# Minibinder mutations against an exosome subunit

The target is an exosome subunit from Euryarchaeota.

Target sequence: MFHWLEVRAFCHATEDEEKVVAAMRTVLPEGEIRREKLGGHFGNPIVSLVARTERAADIRAVWCRLAQALGRDEILRGVAARLDEDAVFHMRLDKQRAFGGELTPAAEGDVIDVRAKVAAYPKKPEVVGRVFREFVEAL

Starting binder sequence: GLKEELDFLYFLHNSAKNQSLGKPEGLLKALKNFLEEVGRKEGIKELKKLVKKIRKKKEEEAFEEIEEFIEKLIEKVEKEIEEEEKQ

Predicted structure:
């Protein structure tokens, strides 16, 4: 159903990396997190953190948690706008609430960015959208 | 420039206001790095006074004091931008 799923967040110089990782673990509890130090602003670096899985069981568990927390209707709201031309679905979650164990939608800003590559053939928007919708409805 | 300084100060203000995923010490360090990078020597002196003032305060009170400090910096930078725009 999916080729991969990624959970992404920035850790700002004002933040504890352990807490940002904990927030990411609310979404994807296990696996390595890749770390890249970026330039930042005014002597304050930003760290990019990426958790990735290609394991179908892990990806399904993420979607089950999101469906339980948000509801299927929330996940499916605006699917066409959240699927890009590469069949990657994008969803943003409140980073601070995730640290507290709560999965909540966020529009923009300092978020946890969930990305999932939909496995669909042919790779057309209507096919990708249908594959994704059928998956979410069956959770 | 001054607009970039202002944008960063709004970011720090939001960090102090929203009980970020951090500690007061991290925010104070970020302020110190900022003030040193932009060369604001009077700001550094004021920051040192702030550090002494909040040393024994509860975390939430410390964040409130830092928030107020950032607000004063924002006002100063906004005034400087206004003065440049009069030129």
């Amino acid at each position: 159903m999916f080729h991969w799923l990624e959970v992404r967040a920035f850790c700002h110089a004002t933040e504890d990396e352990e807490k940002v990782v904990a927030a990411m673990r609310t979404v994807l509890p296990e696996g390595e997190i890749r770390r890249e130090k970026l330039g930042g602003h005014f002597g304050n670096p930003i760290v990019s953190l990426v958790a990735r899985t290609e394991r179908a069981a892990d990806i399904r568990a993420v979607w089950c948690r999101l469906a339980q927390a948000l509801g299927r209707d929330e996940i499916l709201r605006g699917v066409a706008a959240r699927l890009d031309e590469d069949a990657v679905f994008h969803m943003r979650l409140d980073k601070q609430r995730a640290f507290g164990g709560e999965l909540t939608p966020a529009a923009e800003g300092d978020v946890i960015d969930v990305r999932a590559k939909v496995a669909a053939y042919p790779k057309k928007p209507e096919v990708v959208g249908r594959v994704f919708r059928e998956f979410v409805e069956a959770l | 420039g001054l607009k970039e300084e202002l944008d960063f100060l709004y970011f720090l203000h939001n960090s102090a206001k929203n009980q970020s995923l951090g500690k007061p010490e991290g925010l104070l360090k970020a302020l110190k790095n900022f003030l040193e990078e932009v060369g604001r020597k009077e700001g550094i002196k004021e920051l040192k006074k702030l550090v002494k003032k909040i040393r024994k305060k509860k975390e939430e009170e410390a964040f409130e004091e830092i928030e107020e400090f950032i607000e004063k910096l924002i006002e100063k930078v906004e005034k400087e931008i206004e003065e440049e725009e009069k030129q």

All structures and binding changes described here are computed predictions, not laboratory measurements.

## Helices 1 and 2 and the loop between them

The first mutant is F11L+S20T+K29V+A30P. In the starting binder, F11 rests against target H12, S20 grazes target Q96, and K29 grazes target N44, to which the A30 backbone hydrogen-bonds. Due to these mutations, the predicted interaction is severely undermined. No reliable binding pose emerges. Proline may distort binder helix 2, though its effect cannot be separated from the others. The starting design remains the parent, meaning the best design so far, on which each mutant is built.

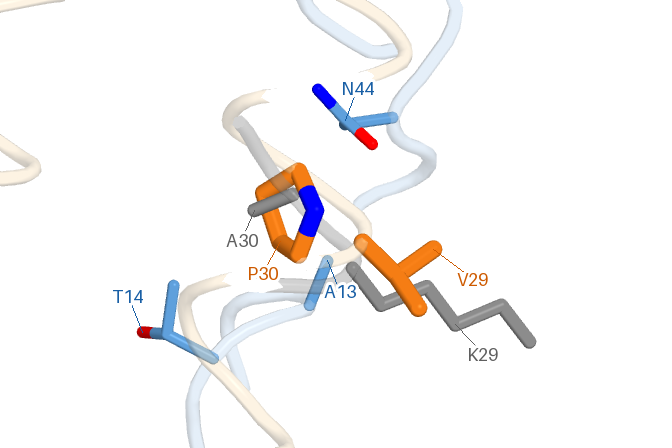
A30P and K29V near target A13, T14 and N44, with old side chains in gray, new ones in orange and target residues in blue. Here and below, any dashes link polar atoms that lie close in one sampled model; some don't hold up in repeat predictions, and the text doesn't count them.

E5Q+L27V+A30G+E37L changes binder E5 and E37, which lie against target F42, along with L27 on target T14 and A30 at target N44. Looking at this set, the predicted binding verdict is unfavorable. Q5 and L37 still meet F42, binder E4 joins them, and G30 keeps the backbone bond. However, V27 only skims T14, and binder N33 loses its hydrogen bond to N44. These losses plausibly outweigh the added packing.

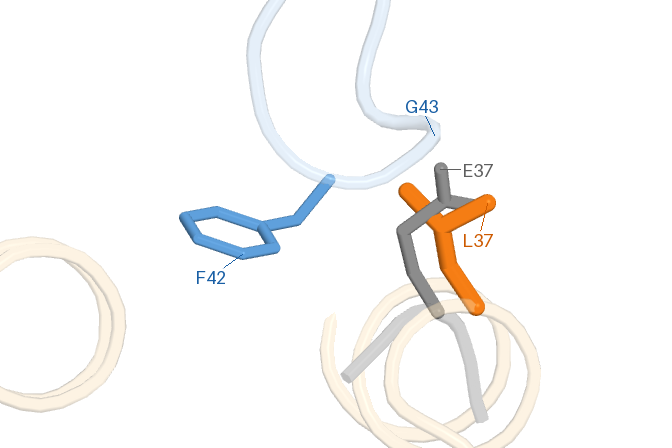
E37L beside target F42 and G43.

L21F+K48I alters binder loop residue L21, which nestles among target E15, K19, V20, K95, Q96 and F99 and shares a backbone hydrogen bond with target D16. K48, in helix 3, has no lasting target contact. Once the pair is introduced, the design is predicted to become a weaker binder. F21 keeps the leucine's contacts and also reaches target A23, while I48 stays off the interface. The contacts do not explain the decline, although a rigid ring may fit less comfortably than leucine.

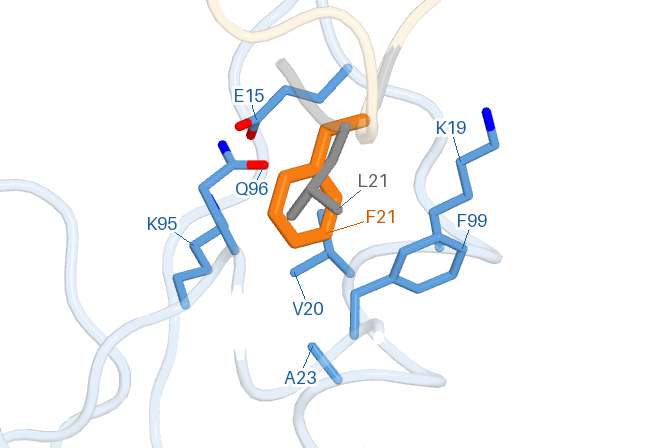
L21F among target E15, K19, V20, A23, K95, Q96 and F99.

Consider G26K+A30E in helix 2, where binder G26 brushes target A13 and T14 and the A30 backbone bonds to target N44. Relative to the parent, predicted affinity is sharply lowered. The complex cannot be modelled with confidence. Burying a charged glutamate in alanine's place could be costly, but the lysine may also contribute.

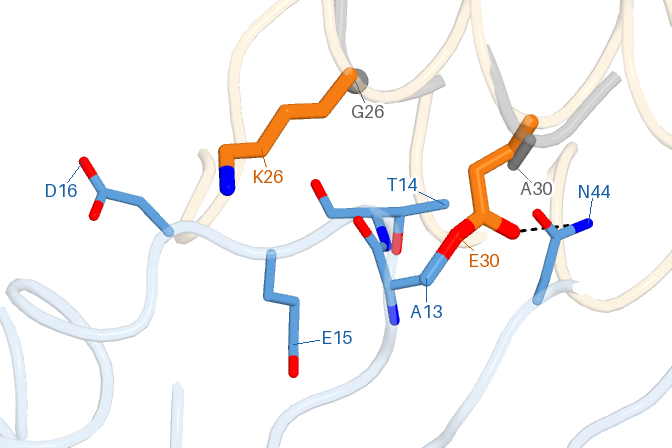
A30E and G26K with target A13, T14, E15, D16 and N44.

In E4K+K23D+N33E+F34L, the replaced E4 lightly touches target F42, and K23 lightly touches target T14 and D16. Binder N33 hydrogen-bonds to target N44 and the G43 backbone, and F34 presses on F42. Due to this combination, the modelled interaction is greatly undermined. K4 skims target H41 and F42, L34 still meets F42, D23 gains a backbone bond with T14 and lies against D16, and binder E59 forms a salt bridge with target K19. Against that, E33 touches N44 without the old hydrogen bonds, binder A30 loses its bond to N44, and binder E5 leaves F42. Unlike asparagine, a glutamate side chain cannot donate a hydrogen bond, which may explain part of the loss.

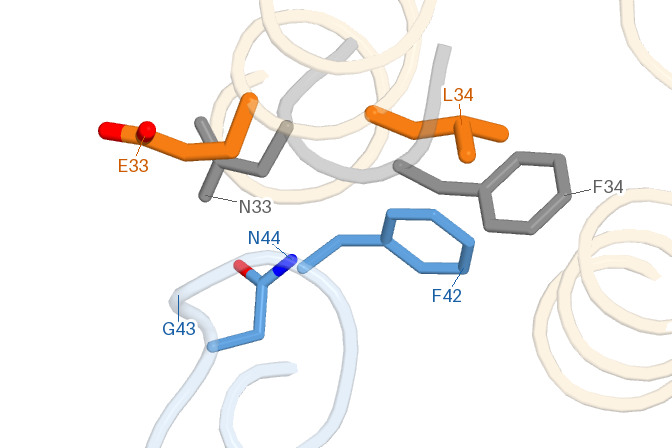
N33E and F34L against target F42, G43 and N44.

Q19K+A30M replaces binder Q19, a loop residue just touching target Q96, and A30, bonded to target N44. For this pair, the computed binding verdict is strongly unfavorable. There is no dependable pose to inspect, but methionine may be too long for the space where helix 2 meets the target.

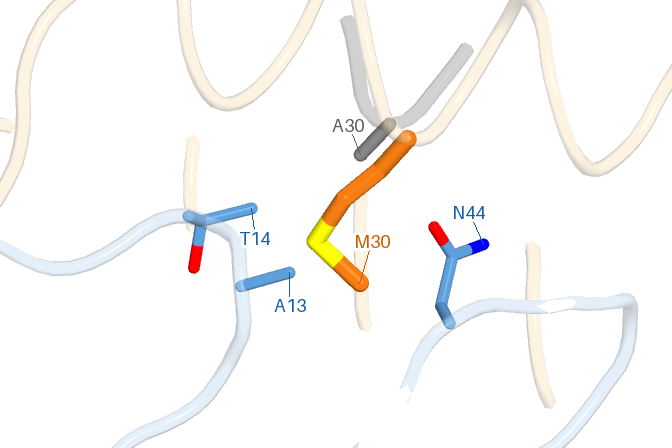
A30M near target A13, T14 and N44.

F8I+L21Y changes binder F8, which lies across target H41, F42 and N44, and L21, seated in the target pocket that includes V20 and F99. With both introduced, the design is expected to bind far more weakly. Its placement becomes uncertain. Isoleucine lacks the broad face of F8, and tyrosine brings bulk and a hydroxyl into the leucine site, so either could be responsible.

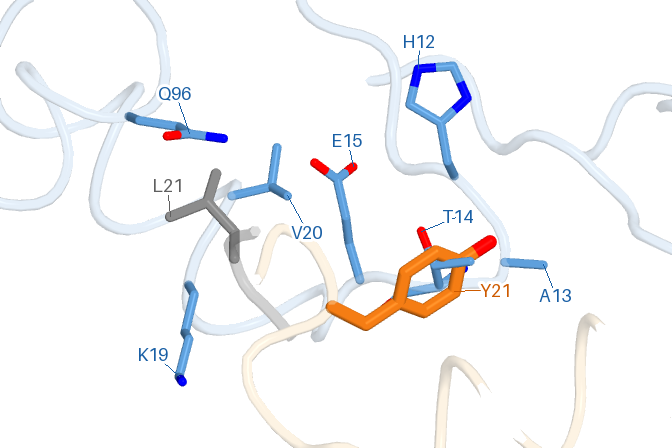
L21Y laid onto the parent's pose, with target H12, A13, T14, E15, K19, V20 and Q96.

Consider L27P+E37Q, at helix 2 positions that rest on target T14 and F42 respectively. Relative to the parent, modelled affinity is lowered. Both contacts survive, and Q37 adds a hydrogen bond to the target G43 backbone, so the contacts offer no explanation. Proline, which lacks a backbone NH, may strain the helix.

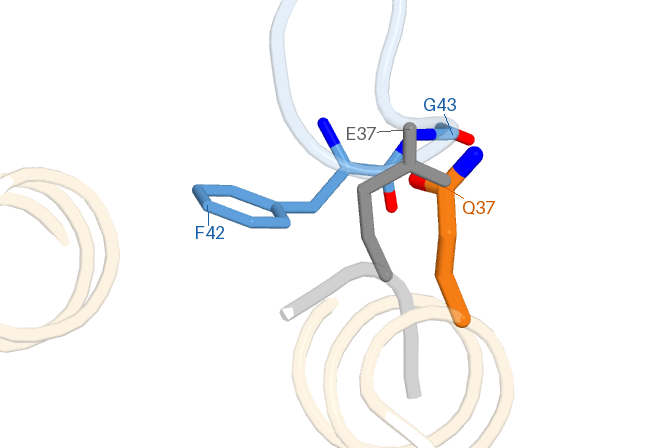
E37Q beside target F42 and G43.

E4Q+F8I+F11L+L27A alters binder E4 at the edge of target F42, F8 on target H41, F42 and N44, F11 on target H12, and L27 on target T14. Due to these changes, the computed interaction is badly undermined. No convincing pose results. Shrinking several hydrophobic side chains together probably removes too much packing surface.

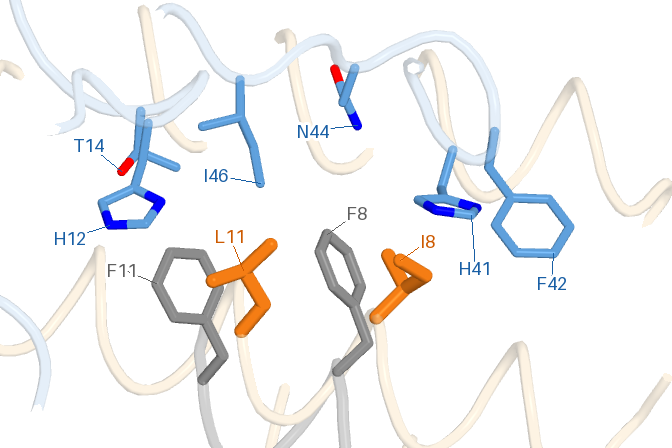
F8I and F11L with target H12, T14, H41, F42, N44 and I46.

## Around target T14 and Q96, and the binder's other helices

S20A+G26K+A30V+I54V involves binder S20, which grazes target Q96, G26, which grazes target A13 and T14, and A30, bonded to target N44. I54, in helix 3, makes no steady contact. Looking at the whole set, the predicted binding verdict is neutral, and the parent stays. The A20 backbone bonds to target K19, K26 lies along target T14, E15 and D16, and V30 fits against A13, T14 and N44 with its backbone bond intact. Binder F8 loses N44 and binder N33 loses its bond to target G43, perhaps cancelling the gains. Since K26 is tolerated here, glutamate looks the likelier problem in G26K+A30E.

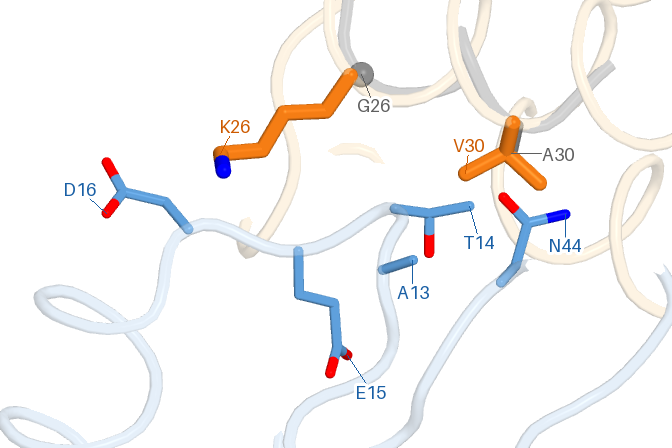
A30V and G26K with target A13, T14, E15, D16 and N44.

G26N+I54V again changes the glycine that skims target A13 and T14 and the isoleucine outside the interface. Once these are introduced, the design is predicted to become a tighter binder, and it is the new parent. N26 settles against T14, while V54 has no regular target contact. Asparagine plausibly fills space that glycine leaves empty, although neither mutation is tested alone.

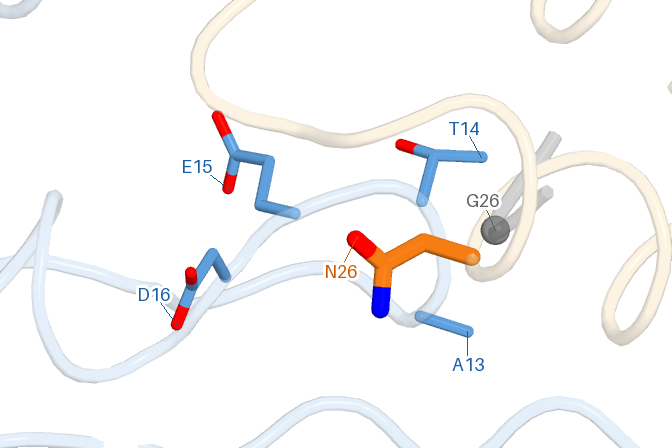
G26N near target A13, T14, E15 and D16.

Consider Q19L+F34K, where binder Q19 brushes target Q96 and F34 leans on target F42. Relative to the new parent, expected affinity is greatly lowered. L19 only grazes target K19, and K34 has no stable contact. Binder E5 loses target F42, F8 loses target H41, and A30 loses its bond to target N44. Binder K23 gains contacts with target T14 and D16, and binder E59 a salt bridge with K19. Trading an aromatic ring for a charge probably loosens the F42 side beyond what those gains can repay.

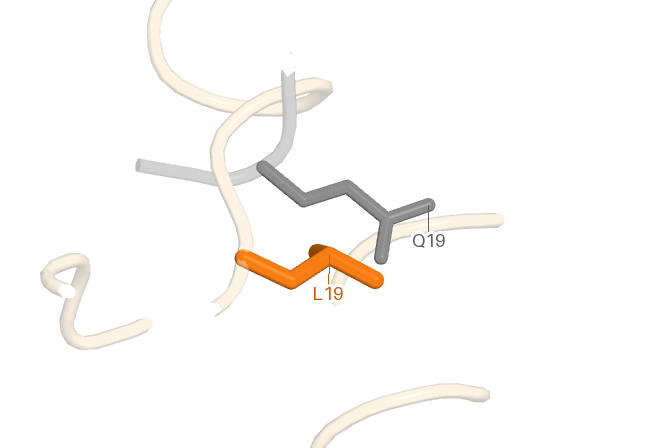
Q19L, with no target residue close enough to be drawn.

S20A+F63Y changes binder S20, in faint contact with target Q96, and F63, a helix 4 residue with no persistent target contact. Due to this pair, the predicted interaction is reinforced, and both mutations are carried forward. A20 lightly touches target K19, Q96 and F99, and Y63 stays off the interface. Binder K23 now rests on target D16, and binder N33 on target G43. Alanine may help seat the loop, but an indirect effect of Y63 is also possible.

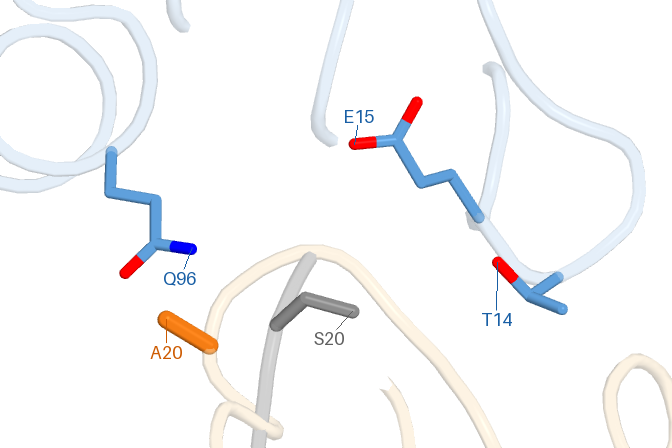
S20A with target T14, E15 and Q96.

Q19P+L31I+K56G+E60D changes binder residues with no steady target contact in this parent: Q19 and K56 in loops, L31 in helix 2 and E60 in helix 4. Looking at these mutations, the computed binding verdict is favorable, and the mutant becomes the parent. The new residues do not engage the target either, so contacts cannot account for the gain. Proline might stiffen the loop that presents L21, or the others might adjust the fold.

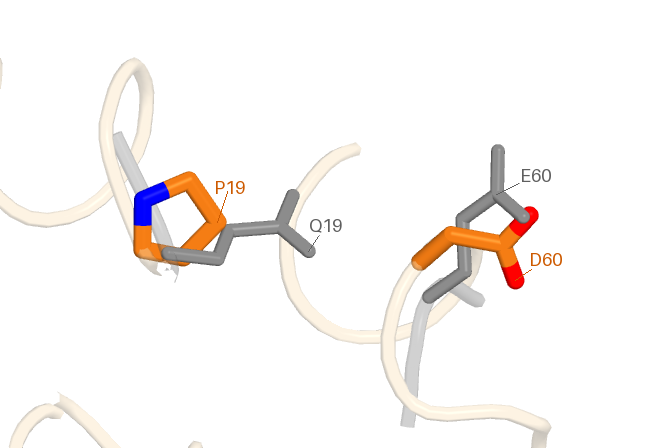
Q19P and E60D, with no target residue near enough to show.

## The binder face along target T14, F42 and N44

N18L+L27N replaces binder N18, whose backbone hydrogen-bonds to target Q96, and L27, which covers target T14. Once both are introduced, the design is predicted to become a much weaker binder. It has no well-defined pose. Polar asparagine may be a poor substitute for leucine's packing, and the change at position 18 could reshape the loop.

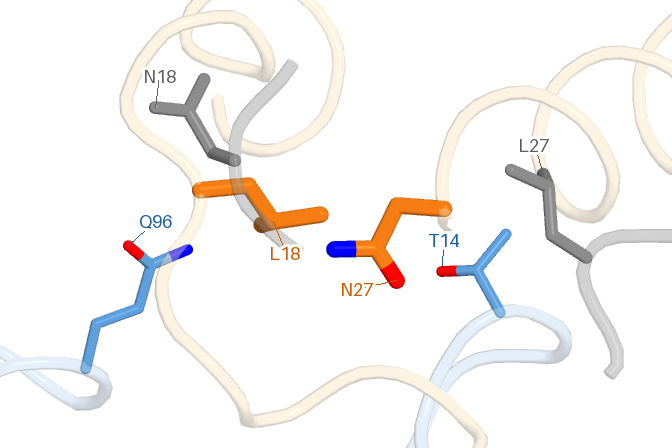
N18L and L27N with target T14 and Q96.

Consider S15A+K23R+L27R+K29E. In the parent, S15 touches and hydrogen-bonds to target T14, K23 lies on target D16, L27 meets T14, and K29 grazes target N44. Predicted affinity falls far below the parent's. No trustworthy contacts can be assigned. Removing the serine hydroxyl while putting a charge at position 27 may spoil both polar and nonpolar contact with T14.

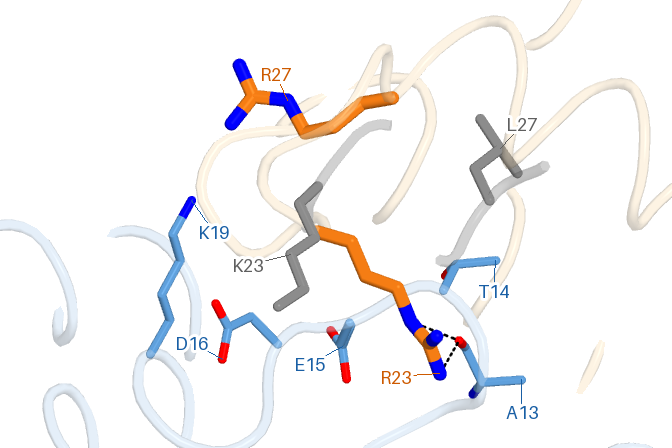
K23R and L27R near target A13, T14, E15, D16 and K19.

A30Y+V38I enlarges binder A30, bonded through its backbone to target N44, and V38, which sits against target F42. Due to these mutations, the modelled interaction is heavily undermined. Y30 lies against target A13, T14 and N44 but lacks the backbone bond, and I38 hardly reaches F42. In helix 1, E5 loses F42, F8 loses N44 and F11 loses target H12. The pattern suggests that the tyrosine wedges the surfaces apart.

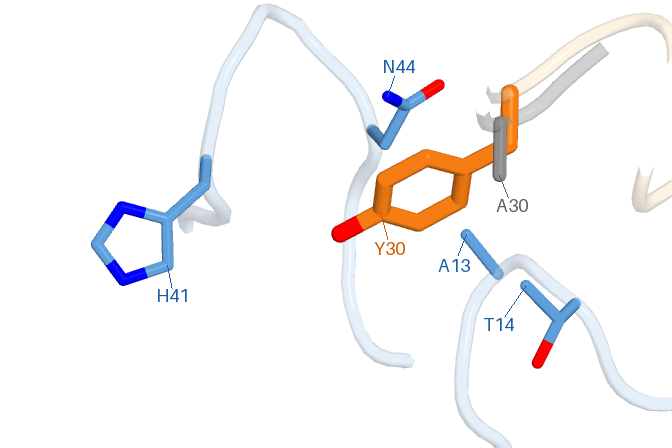
A30Y with target A13, T14, H41 and N44.

E4D+A30H changes binder E4, at the fringe of target F42, and A30, at target N44. For this mutant, the predicted binding verdict is strongly unfavorable. The pose is too uncertain to interpret, but crowding by histidine would agree with the other bulky replacements at position 30.

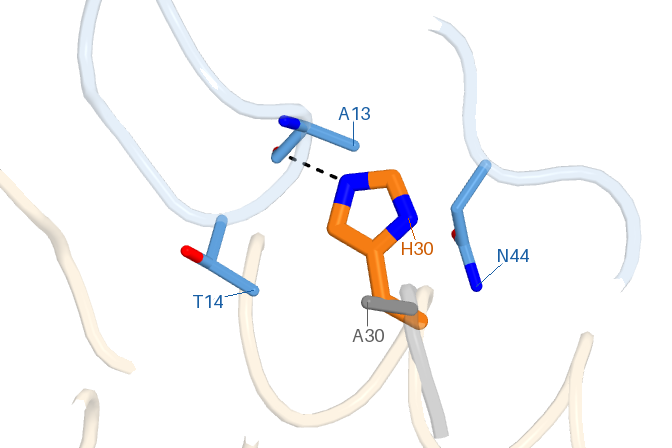
A30H near target A13, T14 and N44.

A20E+L27G replaces binder A20, whose backbone bonds to target K19 in this parent, and L27, which rests on target T14. With the pair introduced, the design is expected to bind far more weakly. No reliable complex is obtained. Glycine removes the packing side chain and may destabilize helix 2, while glutamate may sit poorly near target E15.

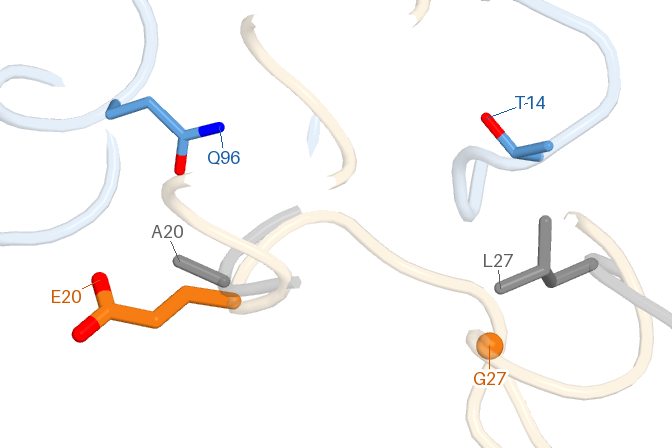
A20E and L27G with target T14 and Q96.

## The whole interface

The best design carries Q19P+S20A+G26N+L31I+I54V+K56G+E60D+F63Y. It is predicted to bind far better than the starting design, with a confidently modelled interface.

Final binder sequence: GLKEELDFLYFLHNSAKNPALGKPENLLKAIKNFLEEVGRKEGIKELKKLVKKVRGKKEDEAYEEIEEFIEKLIEKVEKEIEEEEKQ

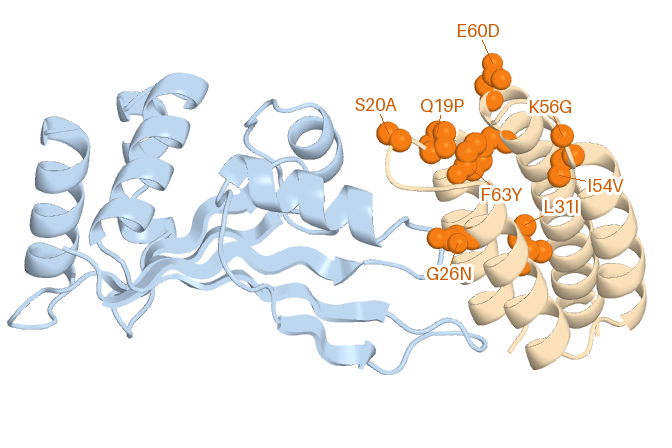
The final complex, with the target in pale blue, the binder in pale orange and side chains that differ from the start as orange spheres.

Because the mutations all come in groups, preferences at single positions are inferences. Around target H41 to N44, the predictions favor aromatic binder F8 and F34, with E5, E37 and V38 completing the packing on F42, and an amide at N33 to bond with G43 and N44. Binder position 30 is best kept as alanine, with its backbone bonded to N44. Valine is tolerated in one combination, whereas mutants with glycine, proline or larger side chains there all fare worse.

Along target H12 to D16, the predictions favor binder F11 on H12, and the S15 hydroxyl and hydrophobic L27 on T14. Every mutant that replaces L27 falls behind its parent. Asparagine suits binder position 26, where it meets T14 and, in the final design, bonds to the target E15 backbone.

In the binder loop, the predictions favor leucine over an aromatic ring at position 21, facing target E15, K19, K95, Q96 and F99. The loop's backbone bonds to target D16, K19 and Q96 are worth preserving, and binder P19 and A20 are compatible with them. The changes to avoid are bulk at position 30, smaller side chains in place of F8 and F11, and charge at positions 27, 33 or 34. In these models, a new salt bridge elsewhere does not make up for lost contact with target F42 and N44.